# A nanobody against an FeS cluster biogenesis domain-containing protein

Target, the FeS cluster biogenesis protein or one domain of it: MRLKERELITVYLKKHLVTENSDGDETIIYSDKSVELKMNVQNAGGTVNAQIYGMRLPYIKACKYQGLVIKEGENELDGLCVFVESEDRPDYHIQSIQTFSTHLNIMIERL

Starting nanobody (VHH): DVQLQASGGGSVQAGGSLRLSCVASQNIFLFKMLGWYRQVPGSQRERVALIVGGNILYAGSVEGRFTISRDNAKNSIYLQMNNLKPEDSAVYYCRAQDFGSYWGQGTQVTVSS

This is the structural model for those sequences.
Amino acid sequence: MRLKERELITVYLKKHLVTENSDGDETIIYSDKSVELKMNVQNAGGTVNAQIYGMRLPYIKACKYQGLVIKEGENELDGLCVFVESEDRPDYHIQSIQTFSTHLNIMIERL
Amino acid sequence: DVQLQASGGGSVQAGGSLRLSCVASQNIFLFKMLGWYRQVPGSQRERVALIVGGNILYAGSVEGRFTISRDNAKNSIYLQMNNLKPEDSAVYYCRAQDFGSYWGQGTQVTVSS
């Protein structure tokens, strides 16, 4: 699979951190440090995704990524600034990562 | 609504091992956090082990002795507990967290000296 430059948008990856809120429950916050990446980002669709995500499906985007920064098992729940600036809080987080020989399929969920 | 069924508790002598299991009614990969907690009556519930994305966190008192794991195909979370000590005696609860928080019913672990 070969992703063409004009089919990609710029996104910014921010590592997640686990912290506690004032009630003692675990919450996720994001690093201020970001990494610029290029991804193909599309709306998620189809019956398989509908079965997996159910009522959450409208908040899911399906991404394709070719690079070495994101790896399956390492970046799940990291934040992505997709339609916001790199300095902003992420508007998405990585829900799942599936590795193929030429790319990653990355499902992201709106925060 | 998500239901979690915890099992695998019991009584063991100090130094023994137990493996706890927790089966979820829905796909566990959708949850932000999956974990095991424990509570002794009259005390606050304590985090034991937590999976957050690709990271695993352990309470200092159990690090090196307990191992949390997951099996997405079986919708299951596990806690392998080795070298058990009397202070590990508690009711152990599994938890799955996304926008809401869901708890299992608990399973008793009793470690005798």

Residues are numbered sequentially along each chain, without an antibody numbering scheme. All structures and binding effects here come from computer prediction, and none is measured.

In the starting complex, the binder's CDR1 spans target I28, I52, Y53, L77, H93 and Q95, while CDR2 rests on target V18. Framework Y37 and R47 join R95 of CDR3 around target E26, in an acidic loop. The rest of CDR3 reaches target R56 and E109.

Every swap is in the binder. Each mutant is built on and compared with the reference, the best design so far, which is initially the starting nanobody.

## Around target E26 and L77

M33L replaces a CDR1 methionine that lies against target E26, T27 and I28. Following this swap, the binder is predicted to bind more weakly. It cannot be placed on the target with confidence. Leucine is also hydrophobic, but it is shorter and branched, so it may fit less well than flexible methionine.

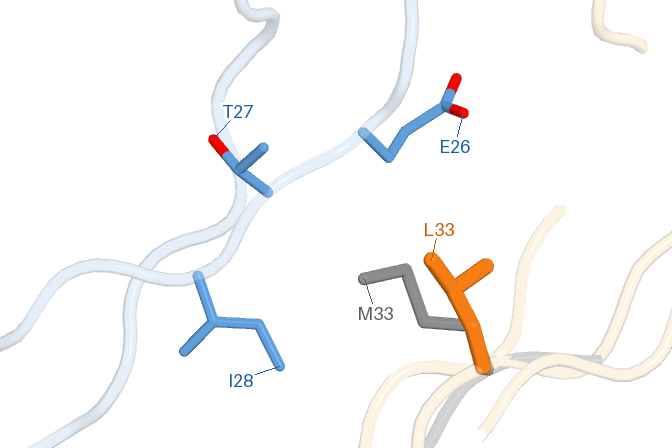
M33L beside target E26, T27 and I28, with the old side chain gray, the new one orange and target residues blue. Here and below, any dashes link polar atoms that lie close in one sampled model; a bond that most other predictions lack is treated as absent in the text.

G53S adds a side chain to a CDR2 glycine that grazes target E76 and L77. The modelled complex is likely looser than with the reference, and its geometry is uncertain. Perhaps space is short here, or the loop needs glycine's backbone freedom.

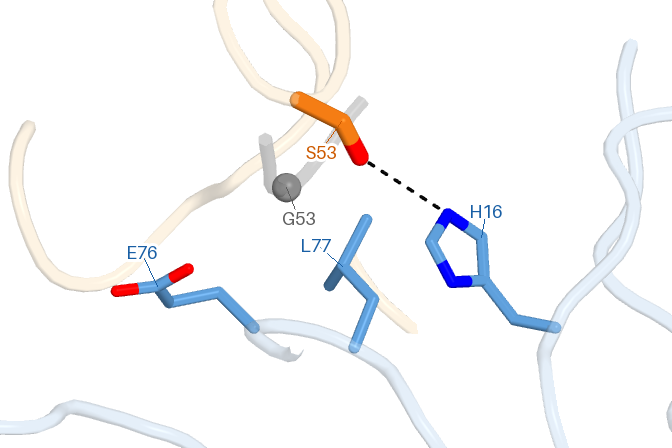
G53S with target H16, E76 and L77.

R95L removes the arginine that forms salt bridges with target D25 and E26. With this swap, the complex is expected to form less readily. No reliable binding arrangement emerges, plausibly because leucine offers an acidic loop neither charge nor hydrogen bonds.

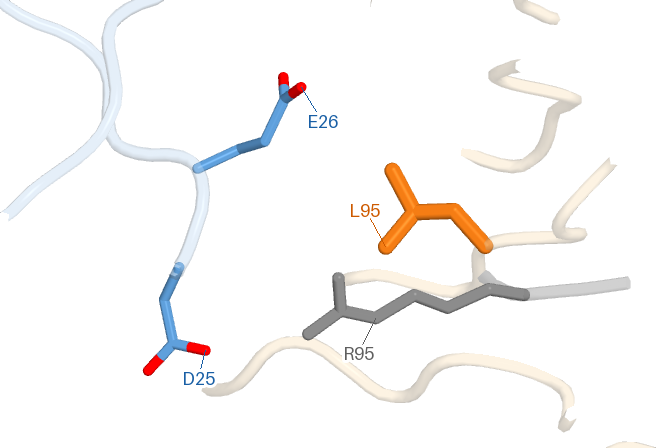
R95L with target D25 and E26.

L50D changes a CDR2 leucine that packs against target E26. Predicted binding drops, and the binder finds no clear position. Aspartate gives up hydrophobic surface and would put a negative charge near that glutamate. The starting design remains the reference.

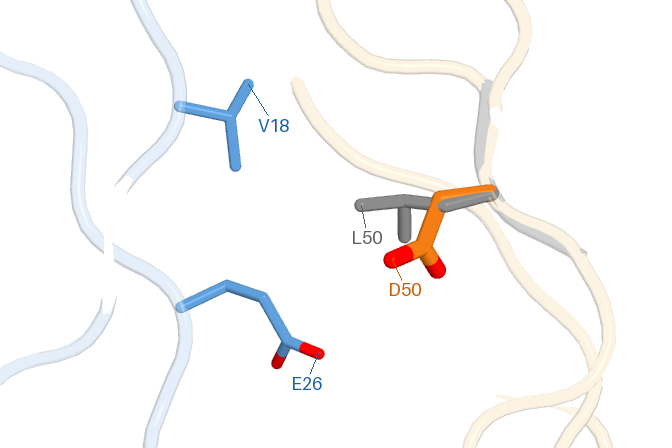
L50D, laid onto the earlier design's pose, with target V18 and E26.

## Target V18 and the surrounding surface

V52T alters a CDR2 valine resting on target V18. This mutant is predicted to bind more strongly and becomes the reference. T52 keeps the V18 contact and adds two hydrogen bonds to target H16, one involving backbone. Binder M33 and L50 also reach V18, although M33 leaves target T27. Threonine has nearly the shape of valine, so its hydroxyl probably adds polar bonding without sacrificing fit.

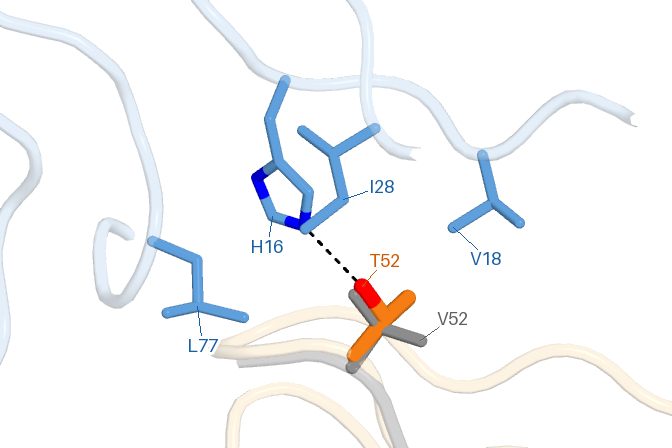
V52T with target H16, V18, I28 and L77.

T52R replaces that threonine, with its contacts to target H16 and V18. The computed complex is likely far looser than with the reference, and no dependable structure results. A site that accommodates compact valine and threonine may have no room for a long, charged chain.

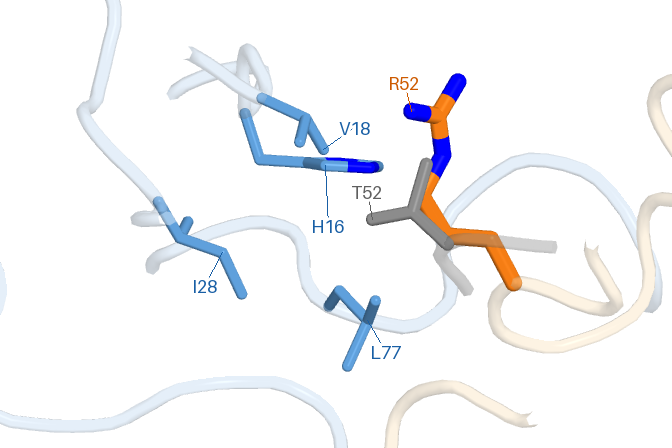
T52R with target H16, V18, I28 and L77.

R95A shortens the arginine, which in this reference has a salt bridge to target E26 alone. The complex is expected to form much less readily, with no convincing placement of the binder. Like leucine, alanine lacks the reach and polar tip that seem to suit the acidic loop.

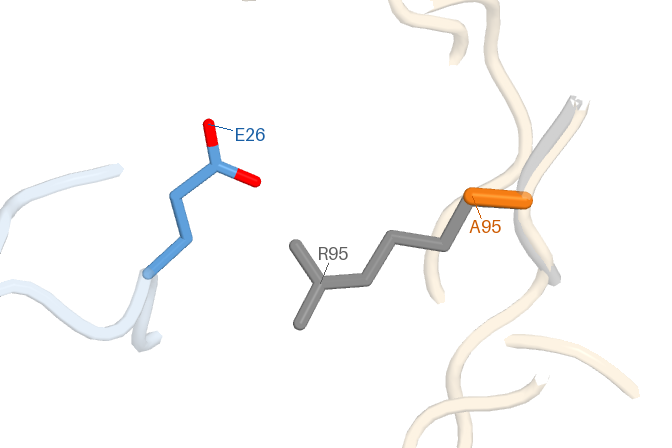
R95A, laid onto the earlier design's pose, with target E26.

L50V trims the leucine that now rests on target V18. Modelled binding falls sharply, and the docking becomes uncertain. Valine is uncharged, so repulsion cannot explain both results at this position. Leucine's length and shape probably matter.

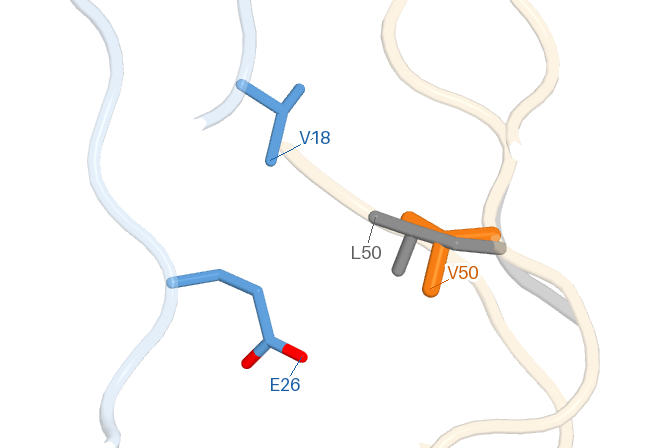
L50V with target V18 and E26.

F29R and R95E come together, replacing a ring that touches target I52, Y53 and S96 and the arginine paired with target E26. The mutant is predicted to bind far more weakly and has no trustworthy pose. Lost aromatic packing and repulsion between glutamates are both plausible, but their effects cannot be separated.

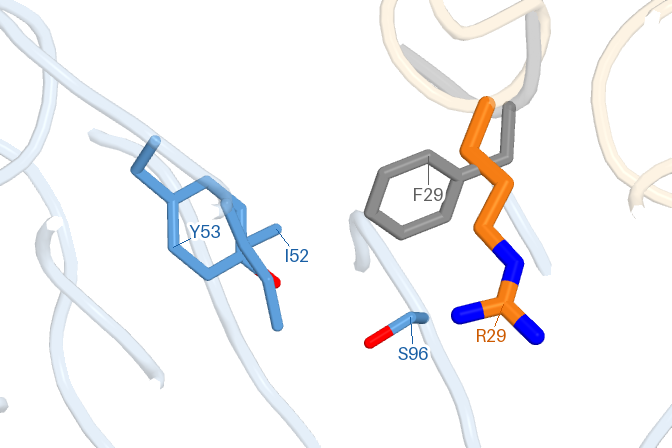
F29R, laid onto the earlier design's pose, with target I52, Y53 and S96.

## Target Q95 and the loop from G73 to L77

K32N changes a CDR1 lysine lying against target I28, L77 and H93. The modelled complex is likely tighter, and this mutant becomes the reference, carrying V52T with it. N32 retains the L77 contact and hydrogen-bonds to the backbone of target Q95, while binder L57 leaves target V18. A short, neutral amide may suit this partly hydrophobic spot better than a long cation, and it can engage the target's strand directly.

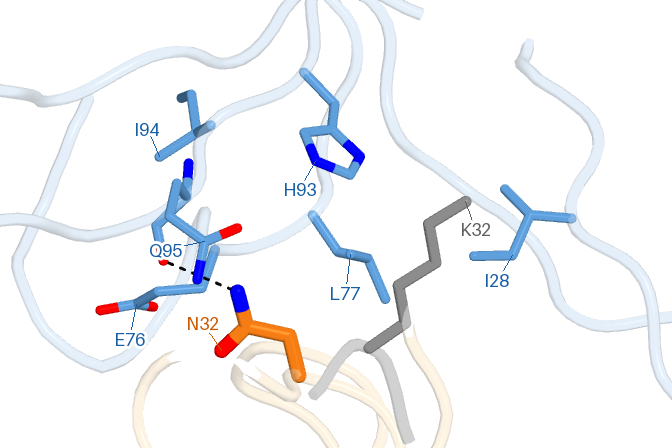
K32N with target I28, E76, L77, H93, I94 and Q95.

G54A adds a methyl group to a CDR2 glycine that only brushes target G73, E74 and E76. The complex is expected to form about as readily as before, so the reference stands. A54 packs against G73 and E74, and binder L57 regains target V18. The methyl appears to fit, but extra contacts need not improve a prediction.

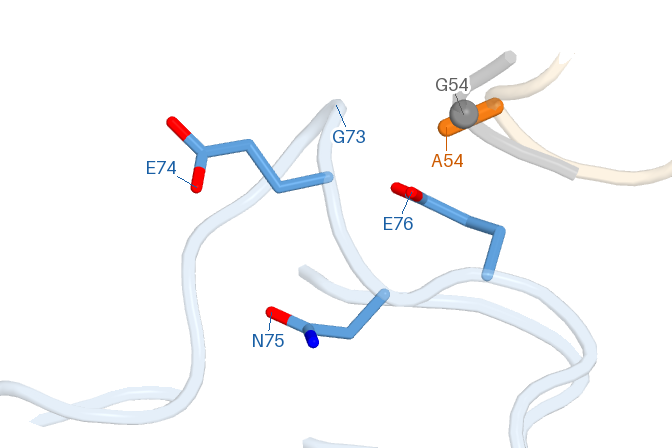
G54A with target G73, E74, N75 and E76.

## CDR3 at target R56 and E109

D98G removes an aspartate that forms a salt bridge with target R56. Predicted binding drops. G98 makes no lasting contact with the target, though binder L57 again touches target V18. The likely cost is having no side chain to reach this polar patch, perhaps along with a floppier loop.

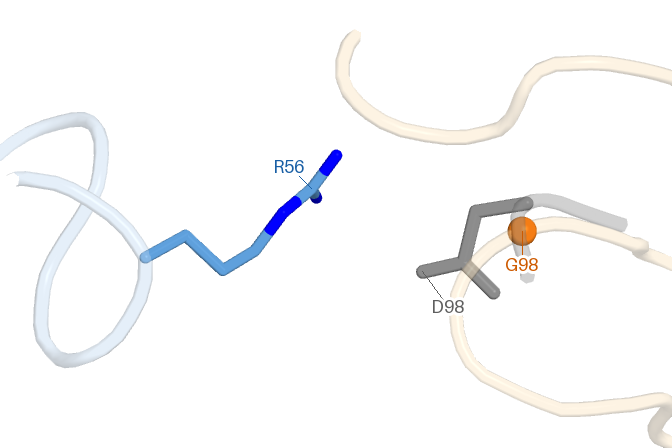
D98G with target R56.

F99Y adds a hydroxyl to a ring that just skims target R110. The binder is predicted to bind about as strongly as before, and the swap is not kept. Y99 lies against target R56 and E109 and hydrogen-bonds to E109. These contacts do not explain the unchanged result.

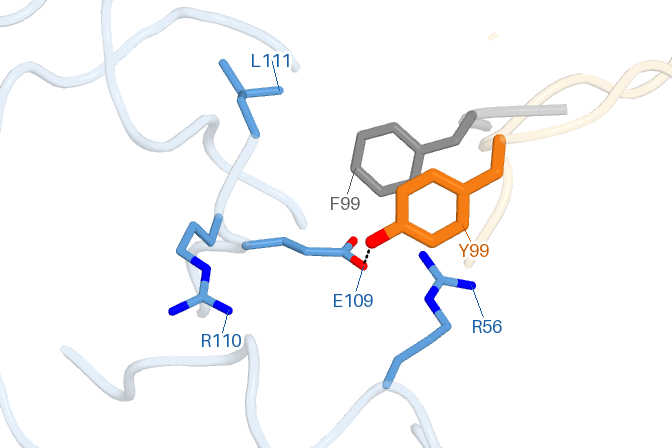
F99Y with target R56, E109, R110 and L111.

D98H and S101A together replace the aspartate paired with target R56 and a serine with no steady target contact. The computed complex is likely tighter, and both swaps join the reference. H98 packs against and hydrogen-bonds to target E109, while A101 stays out of contact. Binder Y37 gains target D23 and G24, and binder R47 gains target S22, but binder R95 loses its salt bridge to target E26.

Histidine's new partner is a plausible source of the gain, although neither swap is tested alone. The lost salt bridges suggest that these particular charge pairs are dispensable when other contacts replace them.

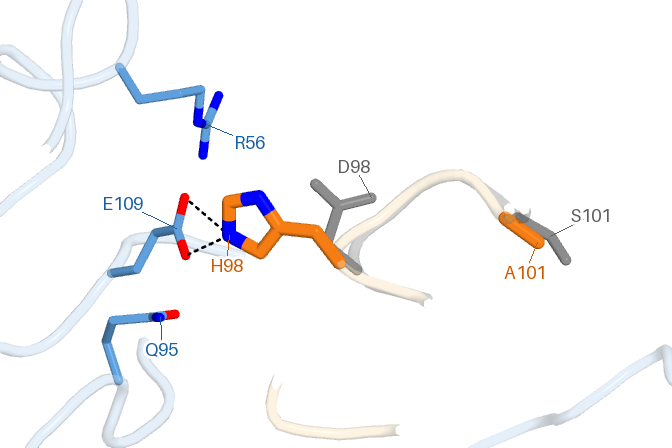
D98H and S101A, with target R56, Q95 and E109.

## CDR1 and CDR2 together

M33F and G53L enlarge a methionine touching target E26, I28 and L77 and a glycine grazing target H16, E76 and L77. The complex is expected to form much less readily. F33 keeps methionine's partners and adds target V18, while L53 presses on target E76, L77 and Q95.

Elsewhere, binder F29 trades target S96 for I52, and binder L30 and R47 gain packing on target R56 and E26, respectively. Binder N32 loses its hydrogen bond to target Q95, and binder Y37 leaves target D23. The added bulk may push the binder out of register, though neither swap can be blamed alone.

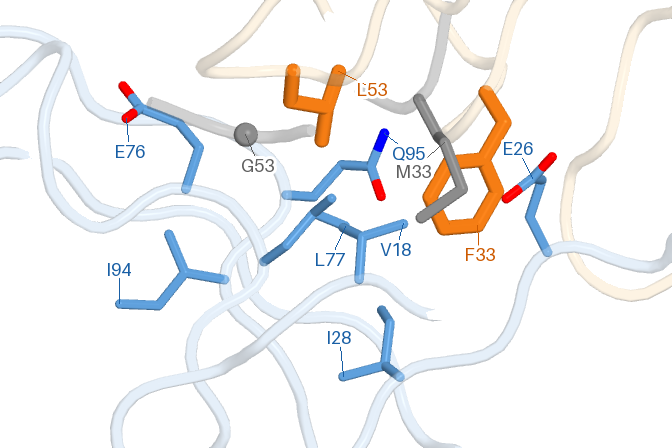
M33F and G53L with target V18, E26, I28, E76, L77, I94 and Q95.

L30K is combined with G54A. The leucine packs against target I52 and Y53 and makes a backbone hydrogen bond with target Q95, while the glycine lightly touches target G73, E74 and E76. Modelled binding falls steeply, leaving no well-defined complex. Since G54A alone is neutral in an earlier reference, L30K is the likelier cause, perhaps because it puts a charge on a hydrophobic patch.

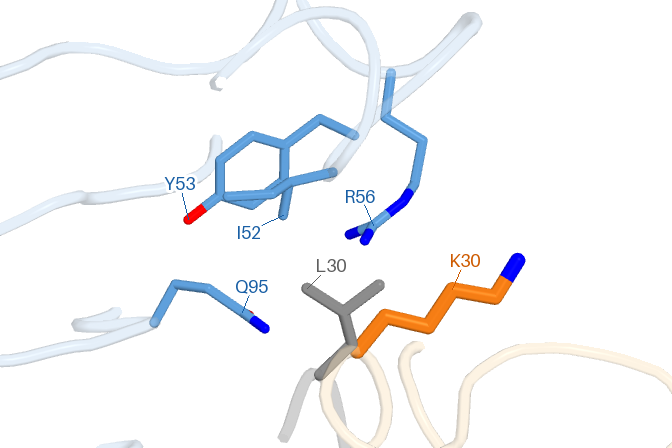
L30K with target I52, Y53, R56 and Q95.

## The whole interface

The best design carries K32N, V52T, D98H and S101A. Its predicted binding is far better than that of the start, with moderate confidence in the interface.

Final nanobody: DVQLQASGGGSVQAGGSLRLSCVASQNIFLFNMLGWYRQVPGSQRERVALITGGNILYAGSVEGRFTISRDNAKNSIYLQMNNLKPEDSAVYYCRAQHFGAYWGQGTQVTVSS

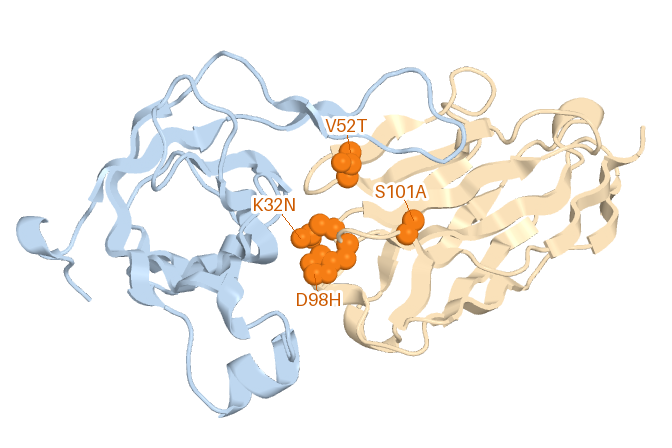
The final complex, with the target pale blue, the binder pale orange and side chains that differ from the start as orange spheres.

The predictions favor hydrophobic side chains of matching shape: binder L30 on target I52 and Y53, M33 across target E26, I28 and L77, and L50 on target V18. Beside these, they favor compact hydrogen-bonding residues, with binder T52 at target H16 and N32 at the backbone of target Q95.

The acidic loop suits long or polar side chains. Binder Y37 and R47 bond to target E26, and Q44 to target D23, though these three are never varied. Binder R95, preferred over every replacement tried, now packs along the loop and hydrogen-bonds to the backbone of target G24. At target E109, the predictions favor binder H98, tested only alongside A101, and accept either phenylalanine or tyrosine at binder position 99.

In the binder, they argue against a large residue at 52, a shorter one at 50, a missing side chain at 98, and replacing M33 or G53. New charges at 30 or 50 also look unfavorable, as does stripping the long, basic side chain from 95.